# Side-chain mutations in a minibinder against a Trp operon repressor

The target is the Trp operon repressor of Candidatus Dojkabacteria, or possibly one domain of it. Its site is largely helical, with hydrophobic and aromatic surfaces bordered by charged side chains. The starting binder has 66 residues and meets this site with two helices.

Target sequence: MPPGISIIMNNEDTLADLSKAVMKLRDSKEVASFLKDILTRSELEIVLLRWRVAGLLDQGLPYTQIERETGASSATIAKVSEFLKYGYDGYRIAIDRTKKR

Starting binder: SDDDEEATAITVGILAAAIGVVEDDIEELQNSENAGEEDTQARIRFLQILLQLLKMLFEKFKRKLQ

Here is the predicted structure of the unmutated complex.
């Protein structure tokens, strides 16, 4: 269980309070601080790795090259590829806006 | 201006990755040999809440790009 949170998740009032707090986060710096607090270091490293892998997959790089450039396993690359195709469009939106189409 | 939009876009991508990581963590726990244990179920319930919060934050920042 992450530090600082020891909540039994059967309380609707607790979820509502957390939701209100999350919706008050204003910018990228506050989101980064939130993620650093709620995720372990290992989880955060995986998140950043997956973001990088998504960019390389979008460029059309083969799995073997992505593995060599990032250290990501083929299983991780396959998960990111599937999420890029069938996820919430988050990778697609973010990649498109950072590539300056 | 452009830096704020780029930072927001990167944040959306990072949130998408975080959602995927938490979804995978939930699936791993559900498929583990310890899935029937109360401690494992409590962890799953916590991660499900975190997932909901991440999705709310994702949608908020995605709308800022509109």
């Amino acid at each position: 269980m992450p530090p600082g949170i020891s909540i039994i998740m059967n309380n609707e009032d607790t979820l509502a309070d957390l939701s209100k707090a999350v919706m008050k986060l204003r910018d990228s710096k506050e989101v980064a601080s939130f993620l650093k607090d709620i995720l372990t270091r290992s989880e955060l490293e995986i998140v950043l790795l997956r973001w990088r892998v998504a960019g390389l997959l979008d460029q059309g790089l083969p799995y073997t090259q992505i593995e060599r450039e990032t250290g990501a396993s083929s299983a991780t690359i396959a998960k990111v590829s599937e999420f890029l195709k069938y996820g919430y469009d988050g990778y697609r939106i973010a990649i498109d806006r950072t590539k300056k189409r | 201006s452009d830096d704020d939009e780029e930072a927001t876009a990167i944040t959306v991508g990072i949130l998408a990755a975080a959602i995927g990581v938490v979804e995978d963590d939930i699936e791993e726990l559900q498929n583990s040999e310890n899935a029937g244990e109360e401690d494992t179920q409590a962890r799953i319930r916590f991660l499900q809440i975190l997932l909901q919060l991440l999705k709310m934050l994702f949608e908020k920042f995605k709308r800022k790009l509109q």

All structures and effects described here come from computational modelling: they are plausible predictions, untested by experiment. Each mutant is compared with its parent, the best design up to that point.

## Histidine in place of Lys64

Histidine in place of Lys64, on the binder's second helix, is expected to hurt. The lysine hydrogen-bonds to the backbone of target Arg26, whereas histidine finds no stable partner, probably because it is shorter and less flexible. Binder Glu23 also stops packing against target Tyr88.

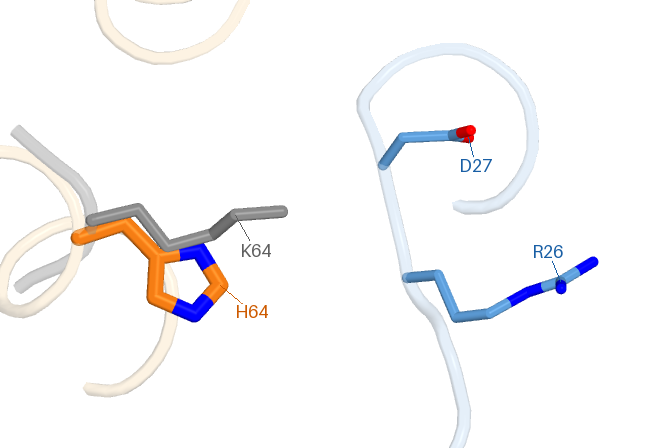
Histidine in place of Lys64 near target Arg26 and Asp27, with the old side chain gray, the new one orange and target residues blue. Here and below, any dashes link polar atoms that lie close in one sampled model; some don't hold up in repeat predictions, and the text doesn't count them.

## Valine in place of Ala9 and leucine in place of Thr11

Together, valine in place of Ala9 and leucine in place of Thr11 are expected to hurt badly. Both first-helix residues extend their reach: position 9 adds target Ala94 to Arg97, and position 11 adds target Ser28 to Val31. However, binder Leu15 loses target Val31, and Glu23 again loses its packing. The added bulk may unseat the helix, though neither mutation can be blamed alone.

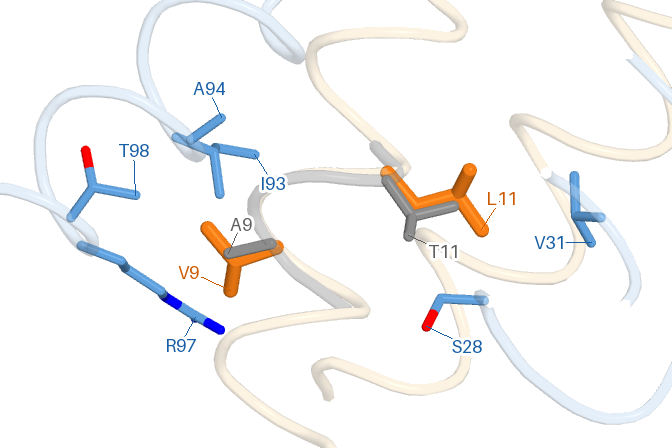
Valine in place of Ala9 and leucine in place of Thr11, with target Ser28, Val31, Ala94 and Arg97.

## Aspartate in place of Gly13

With aspartate in place of Gly13, the prediction is that binding suffers. The glycine only grazes target Trp51, Gly90, Tyr91 and Ala94. Aspartate reaches target Ile95 and nearby contacts rearrange, with binder Glu5 and Ala9 losing target Arg97, and Val12 losing target Gly90. A carboxylate seems poorly suited to this close, mostly nonpolar space.

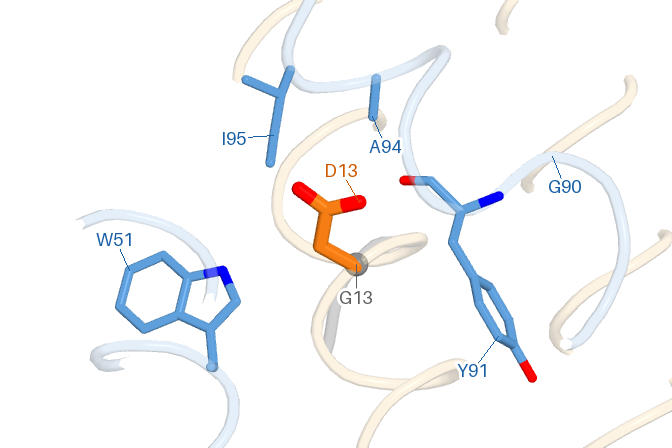
Aspartate in place of Gly13, with target Trp51, Gly90, Tyr91, Ala94 and Ile95.

## Tyrosine in place of Leu65

Tyrosine in place of Leu65, at the end of the second helix, is expected to hurt considerably. Leucine packs against target Arg97 and hydrogen-bonds to it through its own backbone. Tyrosine also packs and hydrogen-bonds there, and adds target Ile93, but binder Glu23 and Lys55 no longer lie against target Tyr88. Accommodating the ring may disturb the fit farther along.

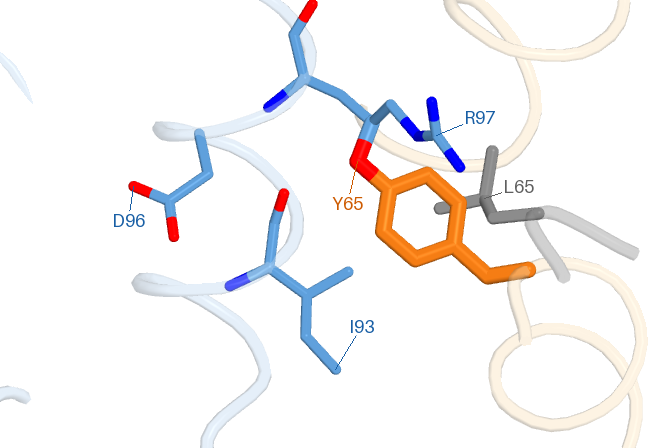
Tyrosine in place of Leu65, with target Ile93, Asp96 and Arg97.

## Arginine in place of Thr11 and phenylalanine in place of Ile19

Arginine in place of Thr11, combined with phenylalanine in place of Ile19, is expected to do serious harm. In the parent, these residues rest on target Val31 and Tyr88, respectively. The mutant cannot be placed reliably on the target, so its contacts offer no explanation, and either enlargement could be responsible.

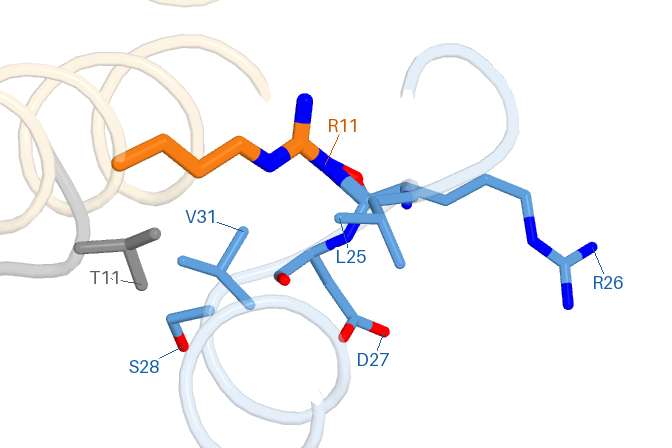
Arginine in place of Thr11, with target Arg26, Asp27, Ser28 and Val31.

## Phenylalanine in place of Ala9

On its own, phenylalanine in place of Ala9 is expected to hurt. The ring meets target Ala94 instead of Arg97, while binder Leu15, Ala16 and Glu23 lose packing with target Leu35, Gly90 and Tyr88, respectively. As with the earlier valine-containing mutant, the result suggests little spare room here.

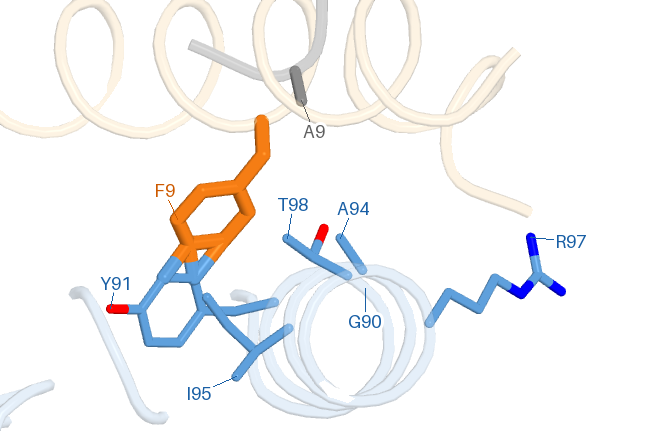
Phenylalanine in place of Ala9, with target Tyr91, Ala94, Arg97 and Thr98.

## Isoleucine in place of Glu5 and threonine in place of Ile10

Isoleucine in place of Glu5 and threonine in place of Ile10 are together expected to help, and this mutant becomes the parent. Position 5 trades a salt bridge with target Arg97 for packing against it, and position 10 shifts from target Thr98 to Trp51. Exposed salt bridges often contribute little, which may make the trade affordable, but the credit cannot be divided. Binder Glu23 loses its packing on target Tyr88 here too, so that loss alone is a poor guide to outcome.

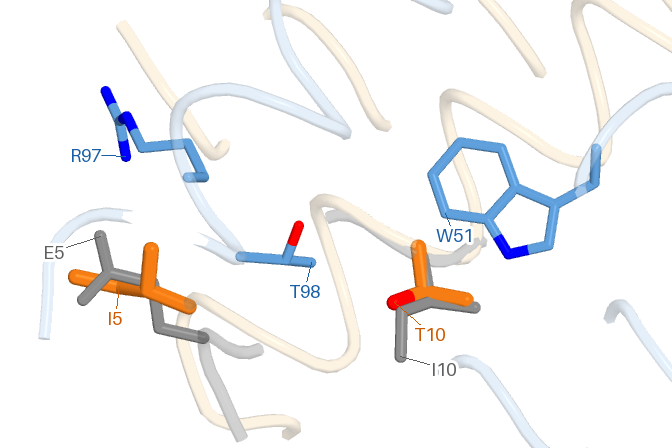
Isoleucine in place of Glu5 and threonine in place of Ile10, with target Trp51, Arg97 and Thr98.

## Lysine in place of Glu6

Reversing a charge with lysine in place of Glu6 is expected to hurt. Both first-helix side chains merely brush target Thr98, and the distant binder Asp24 loses packing with target Lys79. The target's basic residues nearby might disfavor lysine, but the contacts give no clear cause.

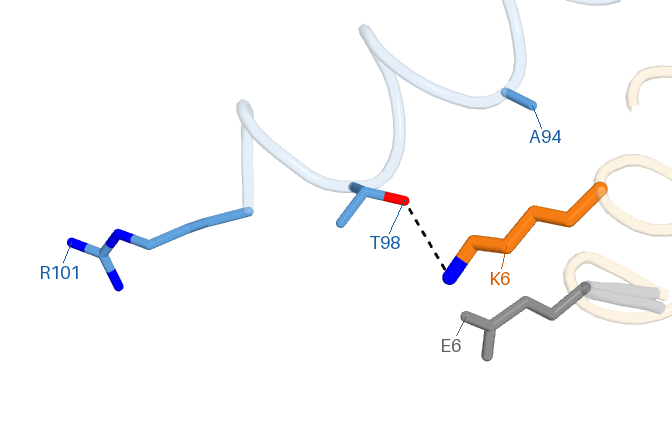
Lysine in place of Glu6, with target Ala94, Thr98 and Arg101.

## Threonine in place of Ala16

Threonine in place of Ala16 is expected to help, and is carried forward. In the parent, this first-helix alanine packs only on target Gly90; threonine also reaches Phe83 and Tyr91, and binder Val12 gains target Ala94. A small branched side chain appears to fill space beside the aromatic rings without displacing its neighbors.

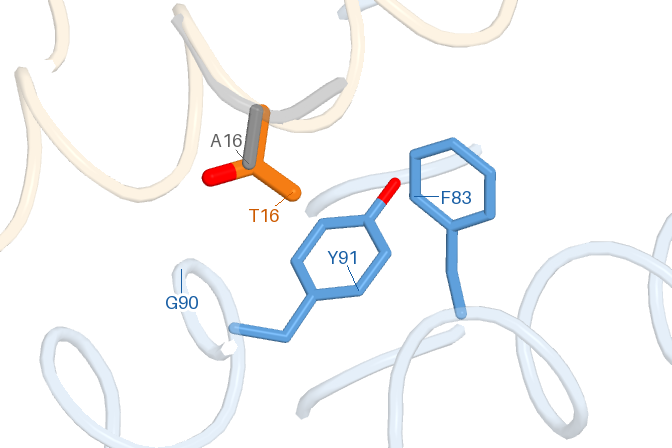
Threonine in place of Ala16, with target Phe83, Gly90 and Tyr91.

## Glutamate in place of Leu65

For glutamate in place of Leu65, the expected effect is harmful. It stays against target Arg97 but forms no salt bridge, and the backbone hydrogen bond passes to binder Phe61. Binder Thr11 and Val12 gain contacts, while Glu6 loses target Thr98. Taken with tyrosine, this suggests a preference for a medium-sized aliphatic residue.

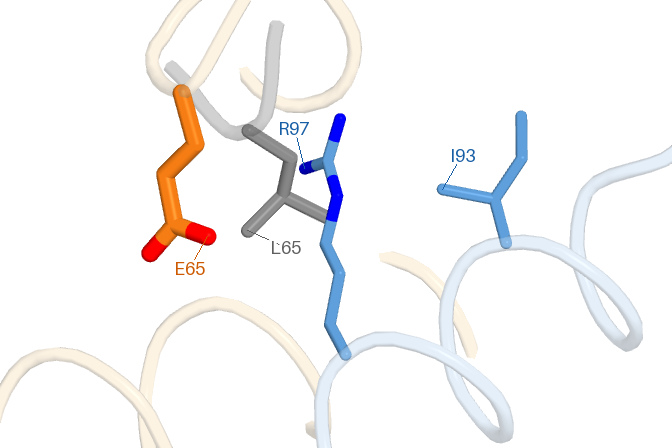
Glutamate in place of Leu65, with target Ile93 and Arg97.

## Lysine in place of Glu6, with Thr16 present

In the current parent, lysine in place of Glu6 is expected to make no appreciable difference, and is not kept. The glutamate now packs on target Thr98, whereas lysine only skims Arg97, Thr98 and Lys100. Any penalty for this charge reversal thus seems to depend on the background.

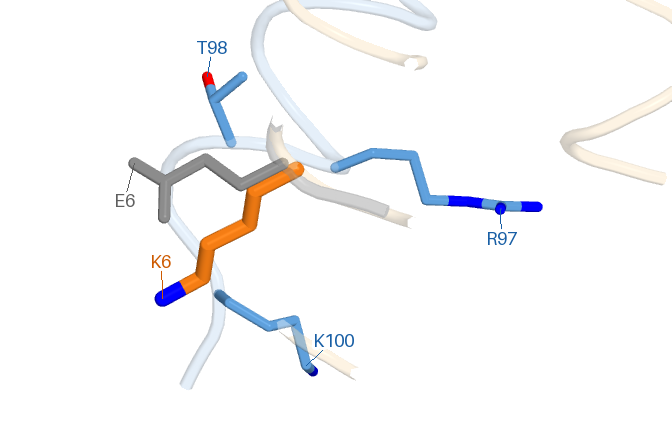
Lysine in place of Glu6, with target Arg97, Thr98 and Lys100.

## Serine in place of Ala17

Serine in place of Ala17, on the first helix, is expected neither to help nor to hurt, so alanine stays. Serine retains the packing with target Val47 and Tyr91, and hydrogen-bonds to Tyr91 and the backbone of Val47 and Trp51. Binder Asp3 also engages target Asp27 and Ser28. The new bonds may only repay the cost of taking a hydroxyl out of water.

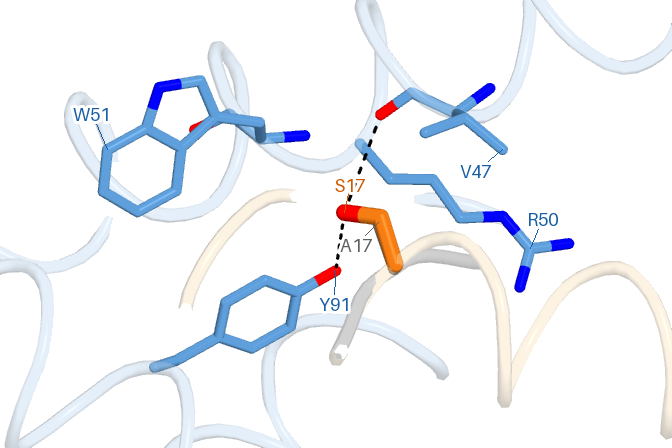
Serine in place of Ala17, with target Val47, Arg50, Trp51 and Tyr91.

## Asparagine in place of Arg45 and methionine in place of Phe46

Little change is expected from asparagine in place of Arg45 with methionine in place of Phe46, and the parent stands. On the second helix, position 45 gives up a glancing contact with target Met9, and position 46 moves from target Ile5 and Ile38 to Met1 and Ser6. One patch of packing may simply substitute for another.

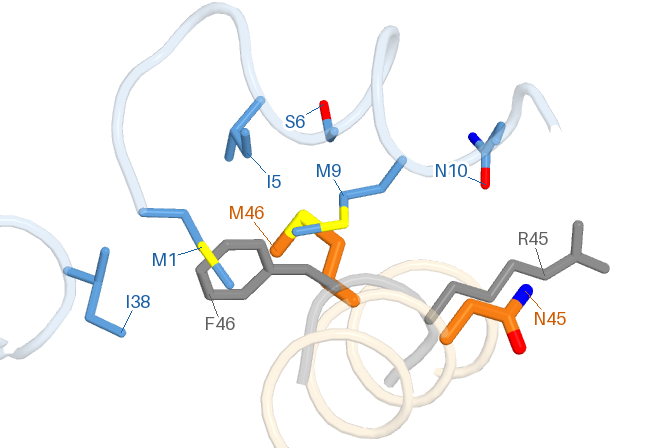
Asparagine in place of Arg45 and methionine in place of Phe46, with target Met1, Ile5, Ser6, Met9 and Ile38.

## Tyrosine in place of Leu47

Tyrosine in place of Leu47 is expected to help, giving a new parent. This second-helix leucine has no consistent contact with the target. Tyrosine packs against target Glu43 and hydrogen-bonds to it, while binder Arg43 loses its salt bridge to the same glutamate. A rigid ring carrying a hydroxyl may hold this carboxylate better than a flexible arginine does.

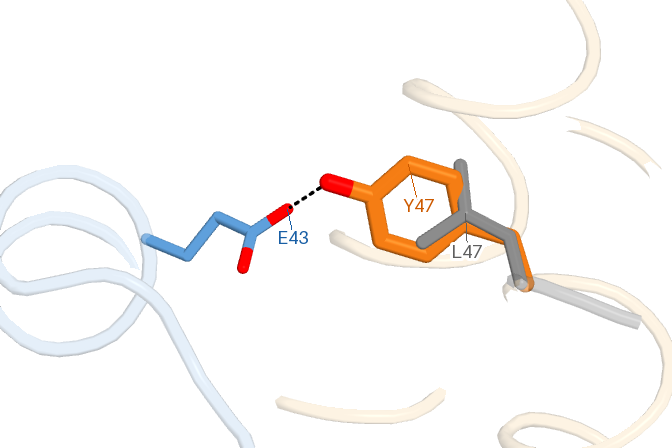
Tyrosine in place of Leu47, with target Glu43.

## Phenylalanine in place of Ala17

A large loss is expected with phenylalanine in place of Ala17. The ring leaves alanine's partners, target Val47 and Tyr91, for Arg50, Trp51, Ala54, Val80 and Phe83. Meanwhile, binder Val12, Thr16 and Ala18 lose target Ala94, Gly90 and Val47, respectively. Since serine is tolerated, size is the likely problem: the ring may wedge the helices apart.

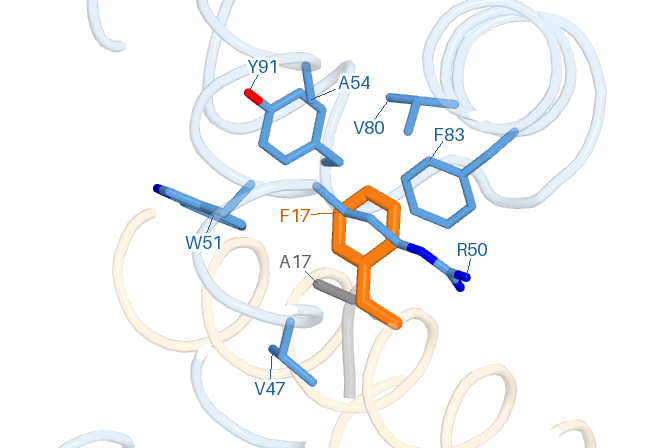
Phenylalanine in place of Ala17, with target Val47, Arg50, Trp51, Ala54, Val80, Phe83 and Tyr91.

## Glutamate in place of Ile19 and tyrosine in place of Arg45

Pairing glutamate in place of Ile19 with tyrosine in place of Arg45 is expected to hurt. Position 45, which only brushed target Asn10, now packs on Ile8 and Met9. Position 19, however, loses target Tyr88, as do the hydrogen bonds from binder Glu23 and Lys55. Disruption around Tyr88 is a plausible cause, although the mutations are not tested separately.

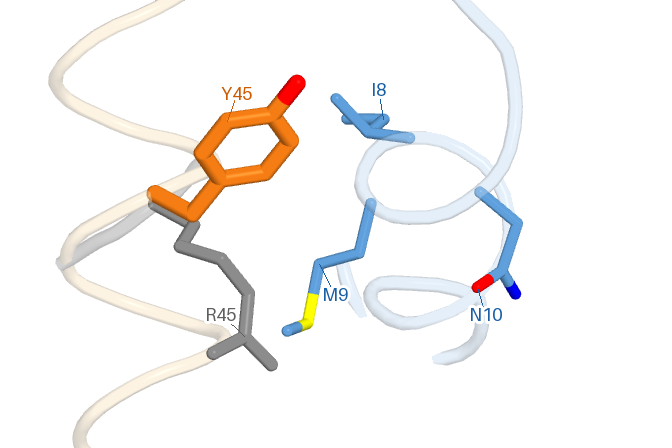
Tyrosine in place of Arg45, with target Ile8, Met9 and Asn10.

## Isoleucine in place of Thr16

Isoleucine in place of Thr16 is expected to hurt. It meets the same target residues, Phe83, Gly90 and Tyr91, and binder Leu65 gains target Ile93, but binder Lys55 loses both its hydrogen bond and its packing with target Tyr88. As threonine also outperforms alanine, the space seems to suit an intermediate size, and perhaps a hydroxyl.

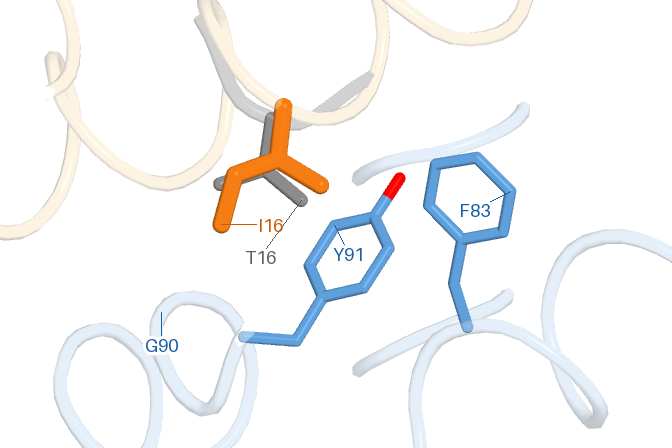
Isoleucine in place of Thr16, with target Phe83, Gly90 and Tyr91.

## The resulting design

The best design overall carries isoleucine in place of Glu5, threonine in place of Ile10, threonine in place of Ala16 and tyrosine in place of Leu47. It is expected to improve greatly on the starting binder, and its interface is modelled with confidence. Binder Ile5 and Thr10 make no steady target contact in this model, leaving the basis of their joint benefit uncertain.

Final binder: SDDDIEATATTVGILTAAIGVVEDDIEELQNSENAGEEDTQARIRFYQILLQLLKMLFEKFKRKLQ

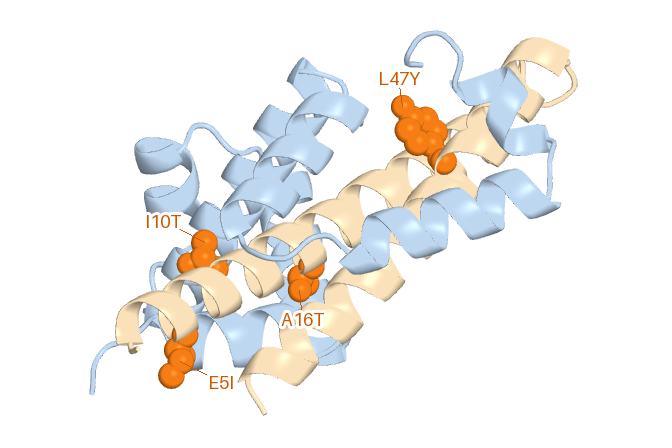
The whole final complex, with the target pale blue, the binder pale orange and side chains that differ from the start as orange spheres.

## What the target wants from a binder

The predictions favor a closely seated first helix with small residues facing the target: alanine at binder position 9, glycine at 13, threonine at 16, and alanine or serine at 17. Binder Ile19, Glu23 and Lys55 surround target Tyr88 with packing and hydrogen bonds, an arrangement that appears worth preserving.

On the second helix, the predictions favor tyrosine at 47 for target Glu43, lysine at 64 for the backbone of target Arg26, and leucine at 65 against target Arg97. Binder Leu50, Leu53, Met56, Leu57, Phe58 and Phe61 supply a broad hydrophobic face, and Asp24 on the first helix pairs with target Arg50 and Lys79, although none of these is varied here.

The changes to avoid are aromatic rings at binder positions 9, 17 and 65, acidic residues at 13 and 65, and isoleucine at 16. Enlarging position 11 or replacing Ile19 is also suspect, though only on the evidence of paired mutations. Added contacts tend to be favored only when they leave the neighboring packing in place.